Researcher: A loop histidine, touched by several binder side chains, marks this site on a DUF1488 domain-containing protein from Microvirga.

The target sequence is: MRSDDPTWRQDIGALVFRPEGHQGGCFVHRLAFRSLGQETFRESCEAFFRSHEDVFERAAQAKIQRAGVSSTENFHLTSRDIRRALGEASGPL

The starting design, a 65-residue minibinder, is: PSPEEQKIALEQVRELLELTKEAGSNPESVEDFFDEVERVLKKELSKIGISEKELKKVIDDVRNQ

Structure prediction before any mutation:
Amino acid sequence: MRSDDPTWRQDIGALVFRPEGHQGGCFVHRLAFRSLGQETFRESCEAFFRSHEDVFERAAQAKIQRAGVSSTENFHLTSRDIRRALGEASGPL
Amino acid sequence: PSPEEQKIALEQVRELLELTKEAGSNPESVEDFFDEVERVLKKELSKIGISEKELKKVIDDVRNQ
């Protein structure tokens, strides 16, 4: 399994990763992490990402499909997208 | 909160939105991000005296560029 090391775009304040099969970058801004109740500095965002990689991947794939993201486009993932993926894992509780 | 602090905060929001738009991002996802910025920051900015109208104006200005 390719361990995707996320990159940090300091100019934007975002974590960037590449979803499977996608050539463009998926940007997760620090405000999305804040909305999820996390600290917003780089190391905290990276740690949260690594502990929830399957959730971020699922959210990114769902966003690509729903927004019609072409494989070469960069796109942004929001906390709403991530919560939707978390709710799918949790079921109807 | 001083008017200078409010001006600096709004300039930082504008810069964030401009850089994000320039990243060559999917247009729909940029709109989703702009909506998240408005939703997440309105409570924080109101604590330093920035109204929702002021924040929305900055976001709309960048959106319409």

Modeller: Every structure and binding outcome here comes from computational prediction, and none is measured. Each mutant is compared with the reference, the best design so far. Edits always belong to the binder.

Researcher: Binder L16 rests on target H29, T20 on target H76, and E44 forms a salt bridge with target R34. After L16I, T20N and E44P, does binding go down?

Modeller: Yes, predicted binding drops sharply, and no reliable pose emerges. Proline may disturb the second helix, but the three effects cannot be separated.

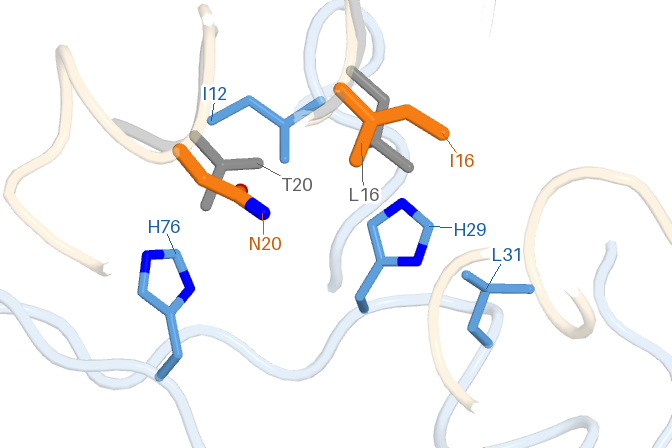
L16I and T20N near target I12, H29, L31 and H76, with old side chains gray, new ones orange and target residues blue. Only one of the repeated predictions is pictured each time, with dashes for its possible hydrogen bonds; the text follows the consensus of the predictions, so the two can differ.

Researcher: R39 hydrogen-bonds to target S79, close to the target's positive R80 and R83. Is binding lower or higher with R39D, plus E44P at the salt bridge?

Modeller: Neither; the prediction is essentially the same, so the start remains the reference. D39 has no lasting contact, P44 grazes target R34, and S25 gains packing on target E73. Reduced repulsion may offset the lost bonds.

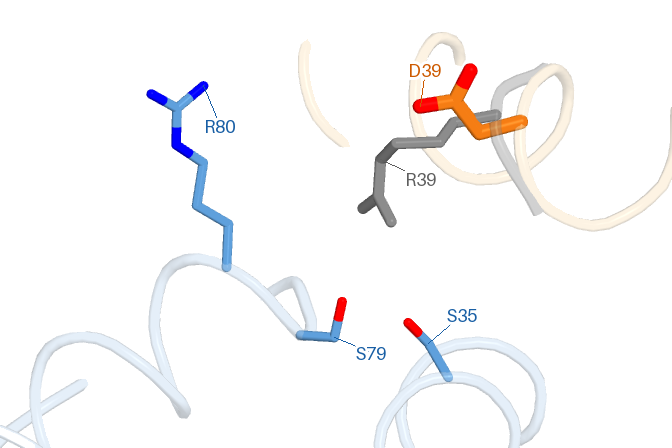
R39D beside target S35, S79 and R80.

Researcher: S29 lies against target F75 and H76, bonding to the latter's backbone. E36 contacts target A32, T78 and S79, bonding to that serine's backbone and side chain. How do S29K and E36D alter recognition?

Modeller: Predicted recognition worsens greatly, leaving the binder's placement uncertain. Lysine may crowd the serine's spot, and aspartate may be too short to reach target S79.

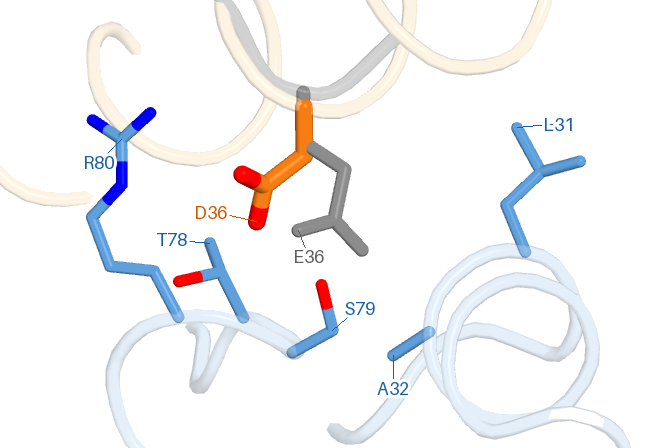
E36D among target L31, A32, T78, S79 and R80.

Researcher: N26 touches target V69, E73 and F75 and hydrogen-bonds to E73 and N74. L16 meets target H29, while V30 brushes target H76. Does binding fall after L16M, N26Y and V30G?

Modeller: Yes, steeply in the prediction, with no dependable pose. Tyrosine could be too bulky for the target loop, and glycine could loosen the second helix.

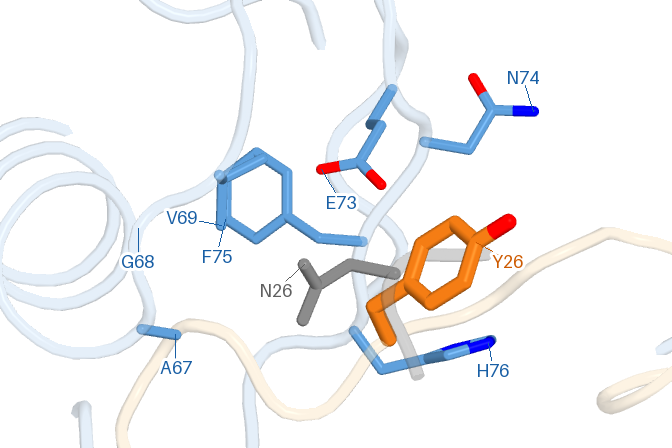
N26Y beside target A67, V69, E73, N74 and F75.

Researcher: K53 and K56, in the third helix, make no regular target contact. Is binding lower or higher after K53E and K56Q?

Modeller: Higher, as predicted binding goes, and this becomes the reference. Neither new residue engages the target, and T20 loses its packing on target H76, so the contacts do not explain the gain. A more negative binder might suit this arginine-rich site.

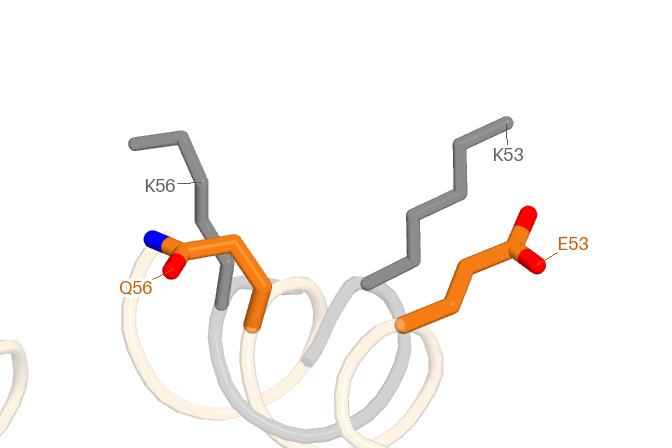
K53E and K56Q, with no target residue close enough to draw.

Researcher: T20 now bonds through its backbone to target H76, which V30 skims, and F33 leans on target H29 and H76. What do T20Y, V30K and F33S do to recognition?

Modeller: Modelled recognition becomes much worse, and the binder sits differently. Y20 bonds to the backbone of target L31, while K30 and S33 hold no contact. Removing the aromatic ring from the two histidines plausibly contributes.

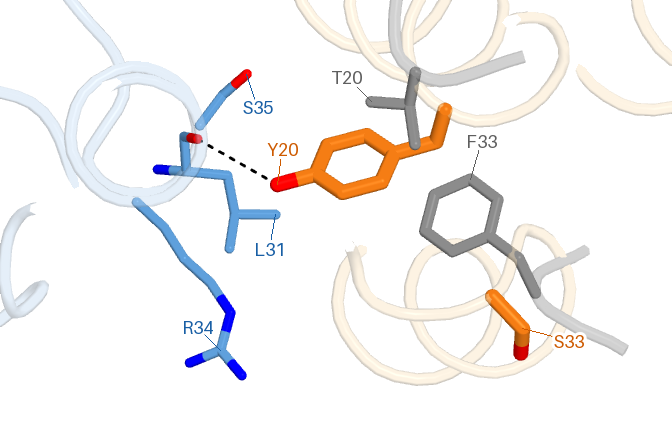
T20Y and F33S with target L31, R34 and S35.

Researcher: N26 holds the target loop around E73 and N74, and V40 only just reaches target L31 and S35. Does binding decline with N26H and V40F?

Modeller: Yes, it is predicted to decline. H26 keeps the loop contacts and adds packing and a hydrogen bond at target A67. F40 settles on target L31, and the G24 backbone bonds to target H76. These added contacts leave the loss unexplained.

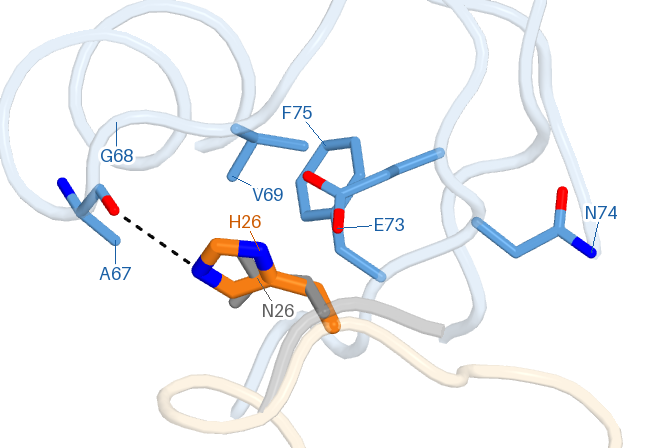
N26H among target A67, V69, E73, N74 and F75.

Researcher: P1 has no stable contact, and R39 bonds to target S79 near the arginines. Is binding weaker or stronger after P1S and R39E?

Modeller: Neither; computed binding is about equal, and the reference stands. Neither new residue finds a partner. Reversing this charge again yields no salt bridge to the target.

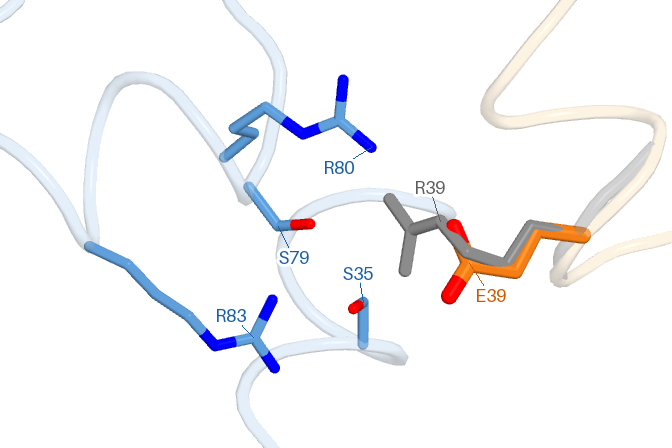
R39E near target S35, S79, R80 and R83.

Researcher: G24, in the binder's loop, lightly touches target N74 and H76, as V37 does target L31. How does recognition respond to G24T and V37I?

Modeller: It worsens in the prediction. T24 presses on target F27 and F75, I37 stays marginal, and T20 loses its backbone bond to target H76. A branched residue replacing glycine may shift the loop.

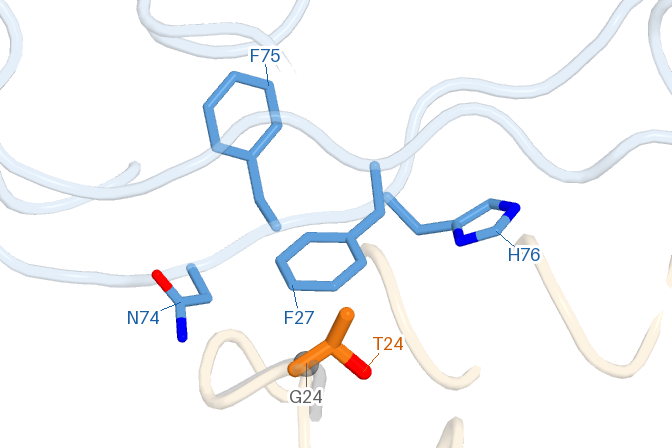
G24T beside target F27, N74, F75 and H76.

Researcher: The reference retains that T20 bond and the light G24 contacts, while S25 bonds to the backbone of target N74. Does binding go down after T20N, G24A and S25T?

Modeller: No, predicted binding goes up, and all three edits are carried forward. N20 keeps the bond to target H76, packs against it, and adds a hydrogen bond to the backbone of target I12. A24 meets target F75 and H76, T25 preserves the bonds to target N74, and N26 leaves target V69. The amide's reach and alanine's small methyl may both help, though T20N also appears in the first mutant, so context matters.

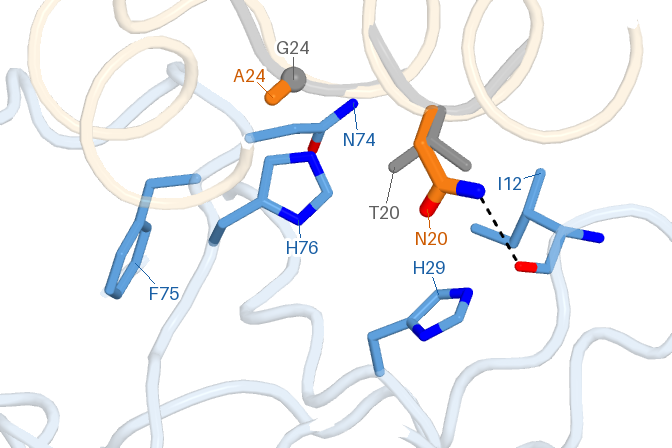
T20N and G24A with target I12, H29, N74, F75 and H76.

Researcher: V13 lacks a steady partner, and L16 now rests on target I12. Is binding lower or higher with V13T and L16I?

Modeller: Essentially the same in the model, so neither is kept. T13 remains unengaged, I16 skims target D11, I12 and H29, and binder L19 takes up packing on I12, perhaps compensating.

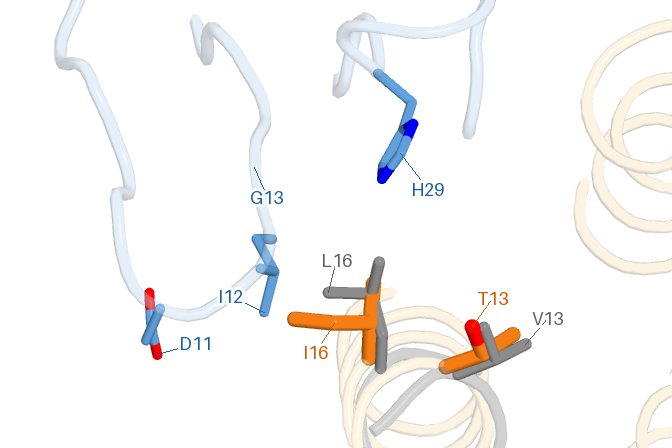
L16I and V13T near target D11, I12, G13 and H29.

Researcher: P1 is still unengaged, and E44 lies against target R34. How do P1S and E44P change recognition?

Modeller: Predicted recognition deteriorates severely, without a trustworthy pose. Each edit appears in an earlier neutral mutant, and the contacts offer no explanation.

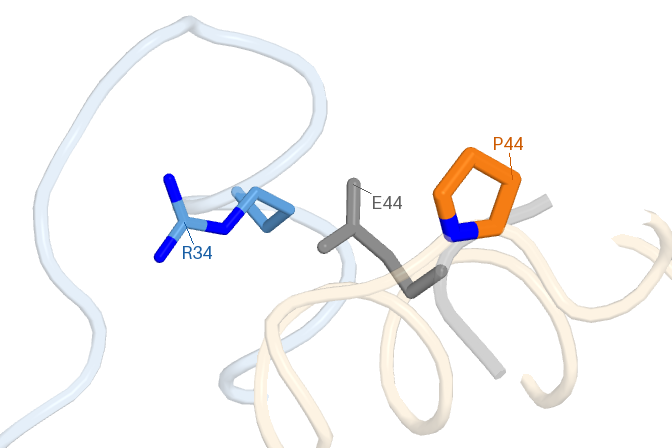
E44P beside target R34.

Researcher: N20 links target I12 and H76, E36 bonds to target S79, and L41 covers target L31. Does binding drop after N20D, E36H and L41E?

Modeller: Yes, the computed drop is large, and the placement is unreliable. Aspartate lacks the amide's hydrogen-bond donor, histidine may miss the serine, and glutamate brings charge to a hydrophobic contact. Any could matter.

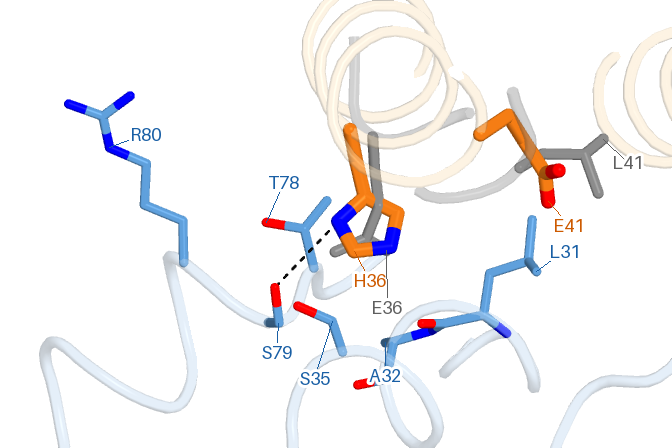
E36H and L41E with target L31, A32, S35, T78, S79 and R80.

Researcher: E44 still rests on target R34, while S46 has no persistent contact. Is binding lower or higher after E44P and S46A?

Modeller: Higher by prediction, making this the reference. P44 only grazes target R34, and A46 has no partner. E36 gains packing on target S79, while A24 loses it on target F75. The helix may settle differently, but given its mixed outcomes, proline cannot take the credit.

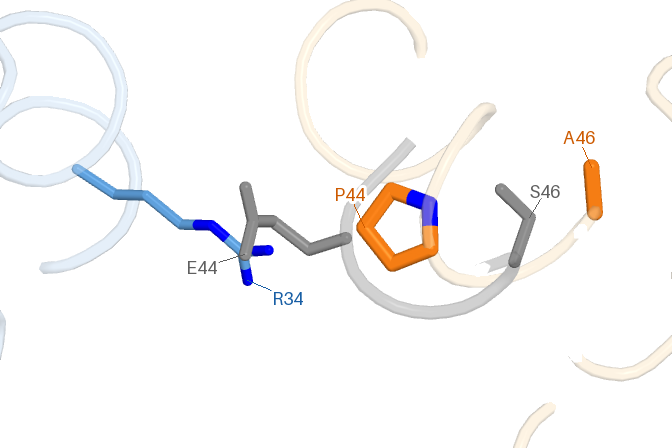
E44P and S46A with target R34.

Researcher: A23 nestles against target I12 and F27, its backbone bonding to target N74. N20 bridges target I12 and H76, and F33 contacts both target histidines. How do N20L, A23F and F33S affect recognition?

Modeller: It is predicted to be far poorer, with no convincing pose. Leucine cannot make the amide's bond, phenylalanine may overfill alanine's space, and serine again removes the ring.

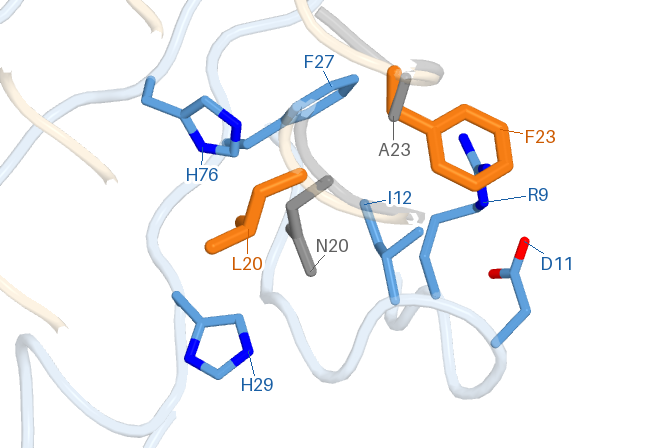
A23F and N20L near target R9, D11, I12, F27, H29 and H76.

Researcher: A24 now touches target F27, and D32 forms a salt bridge with target K63. Does binding weaken after A24L and D32N?

Modeller: Yes, greatly in the model, and no pose is secure. Leucine may crowd the loop, as threonine possibly does, while neutral asparagine gives up the charge pairing.

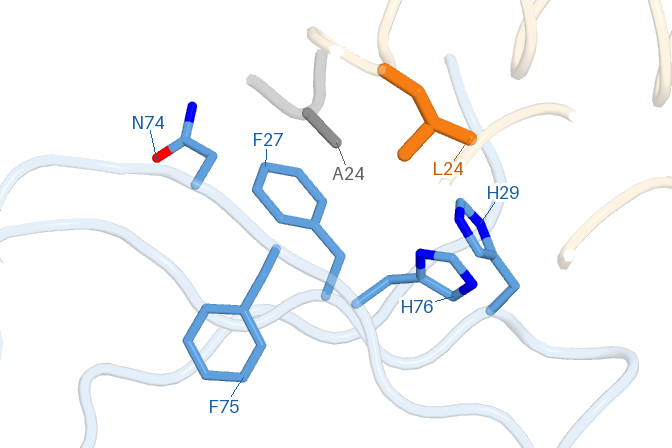
A24L among target F27, H29, N74, F75 and H76.

Researcher: N20 still spans target I12 and H76, while R39 merely sits near target R80. Is binding lower or higher after N20Q and R39E?

Modeller: Predicted binding is much lower. Neither new residue keeps a contact. A24 leaves target F27 and V40 leaves target R34, although L16 gains target H29. Since R39E appears tolerated earlier, glutamine's extra methylene is the likelier cause, perhaps misplacing the amide.

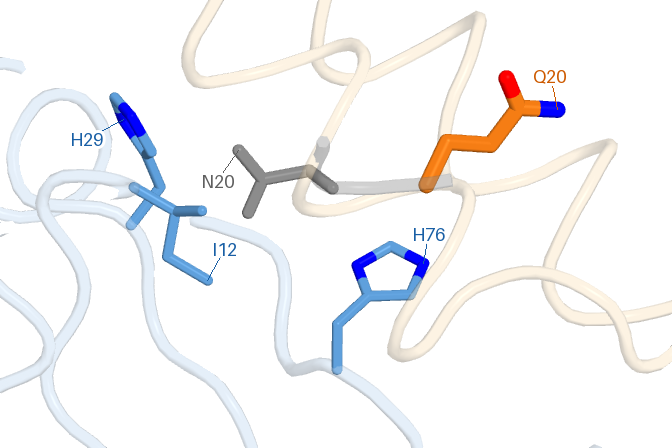
N20Q beside target I12, H29 and H76.

Researcher: L19 brushes target D11 and I12, A23 fits against target I12 and F27, and V40 contacts target L31 and R34. How do L19V, A23E and V40L alter recognition?

Modeller: Computed recognition worsens greatly. V19 meets target I12, E23 adds a salt bridge to target R9, L40 contacts target L31 and S35, and L16 gains target H29. However, A24 loses packing on target F27, as does E36 on target S79. The larger side chains may disturb the close fit.

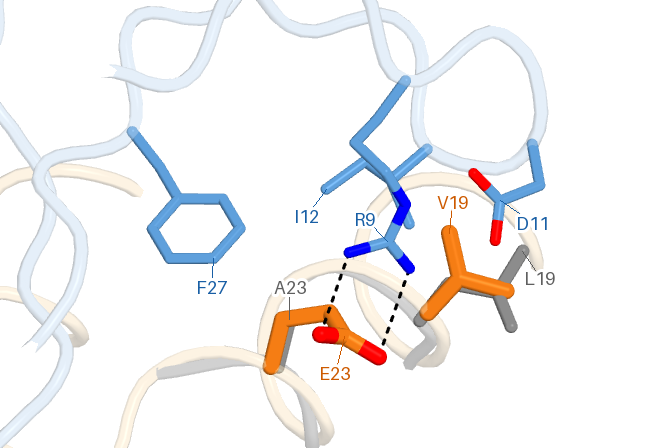
A23E and L19V with target R9, D11, I12 and F27.

Researcher: N20 bonds to target I12 and H76, and E36 to target S79. Does binding go down with N20L and E36L?

Modeller: Yes, it is expected to fall a long way, and the pose is unresolved. Leucine offers similar bulk but no side-chain hydrogen bonds, suggesting that at least one position needs its polar group.

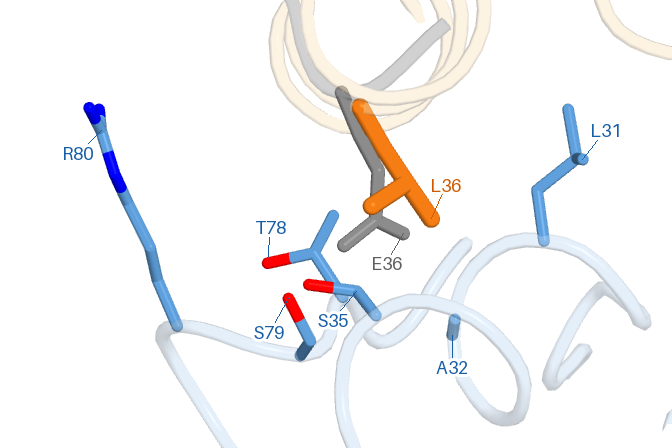
E36L among target L31, A32, S35, T78, S79 and R80.

Researcher: Which design is best overall?

Modeller: The one carrying T20N, G24A, S25T, E44P, S46A, K53E and K56Q. It is predicted to bind far better than the start, with a confidently modelled interface.

Its sequence is: PSPEEQKIALEQVRELLELNKEAATNPESVEDFFDEVERVLKKPLAKIGISEEELQKVIDDVRNQ

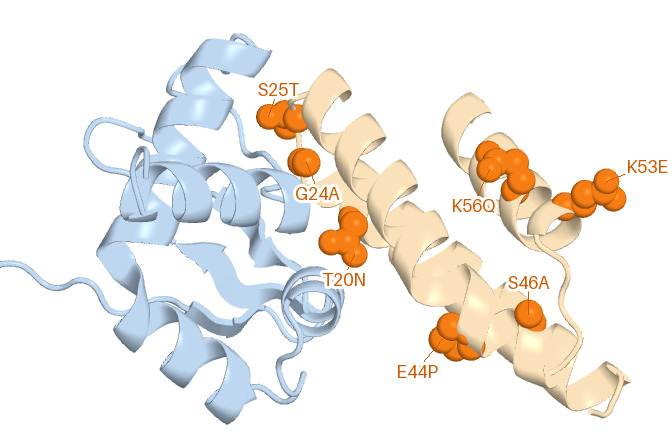
The whole final complex, with the target pale blue, the binder pale orange and the changed side chains as orange spheres.

Researcher: What does this target want from a binder?

Modeller: The predictions favor a close fit around the target loop from E73 to H76, though grouped edits make each preference an inference. On the binder, that means asparagine at 20 to bridge target I12 and H76, small alanines at 23 and 24 against target F27, and compact polar residues at 25, 26 and 29 to hydrogen-bond with the loop.

Along the second helix, they favor aspartate at 32 for target K63, an aromatic ring at 33 for target H29 and H76, glutamate at 36 for target S79, and modest hydrophobic residues at 40 and 41 for target L31. Position 39 seems to accept either charge, and less positive charge on the third helix may help. They argue against bulk at 23, 24, 26 or 29, against changing the length or polarity of N20 or E36, and against assuming that extra contacts improve a design.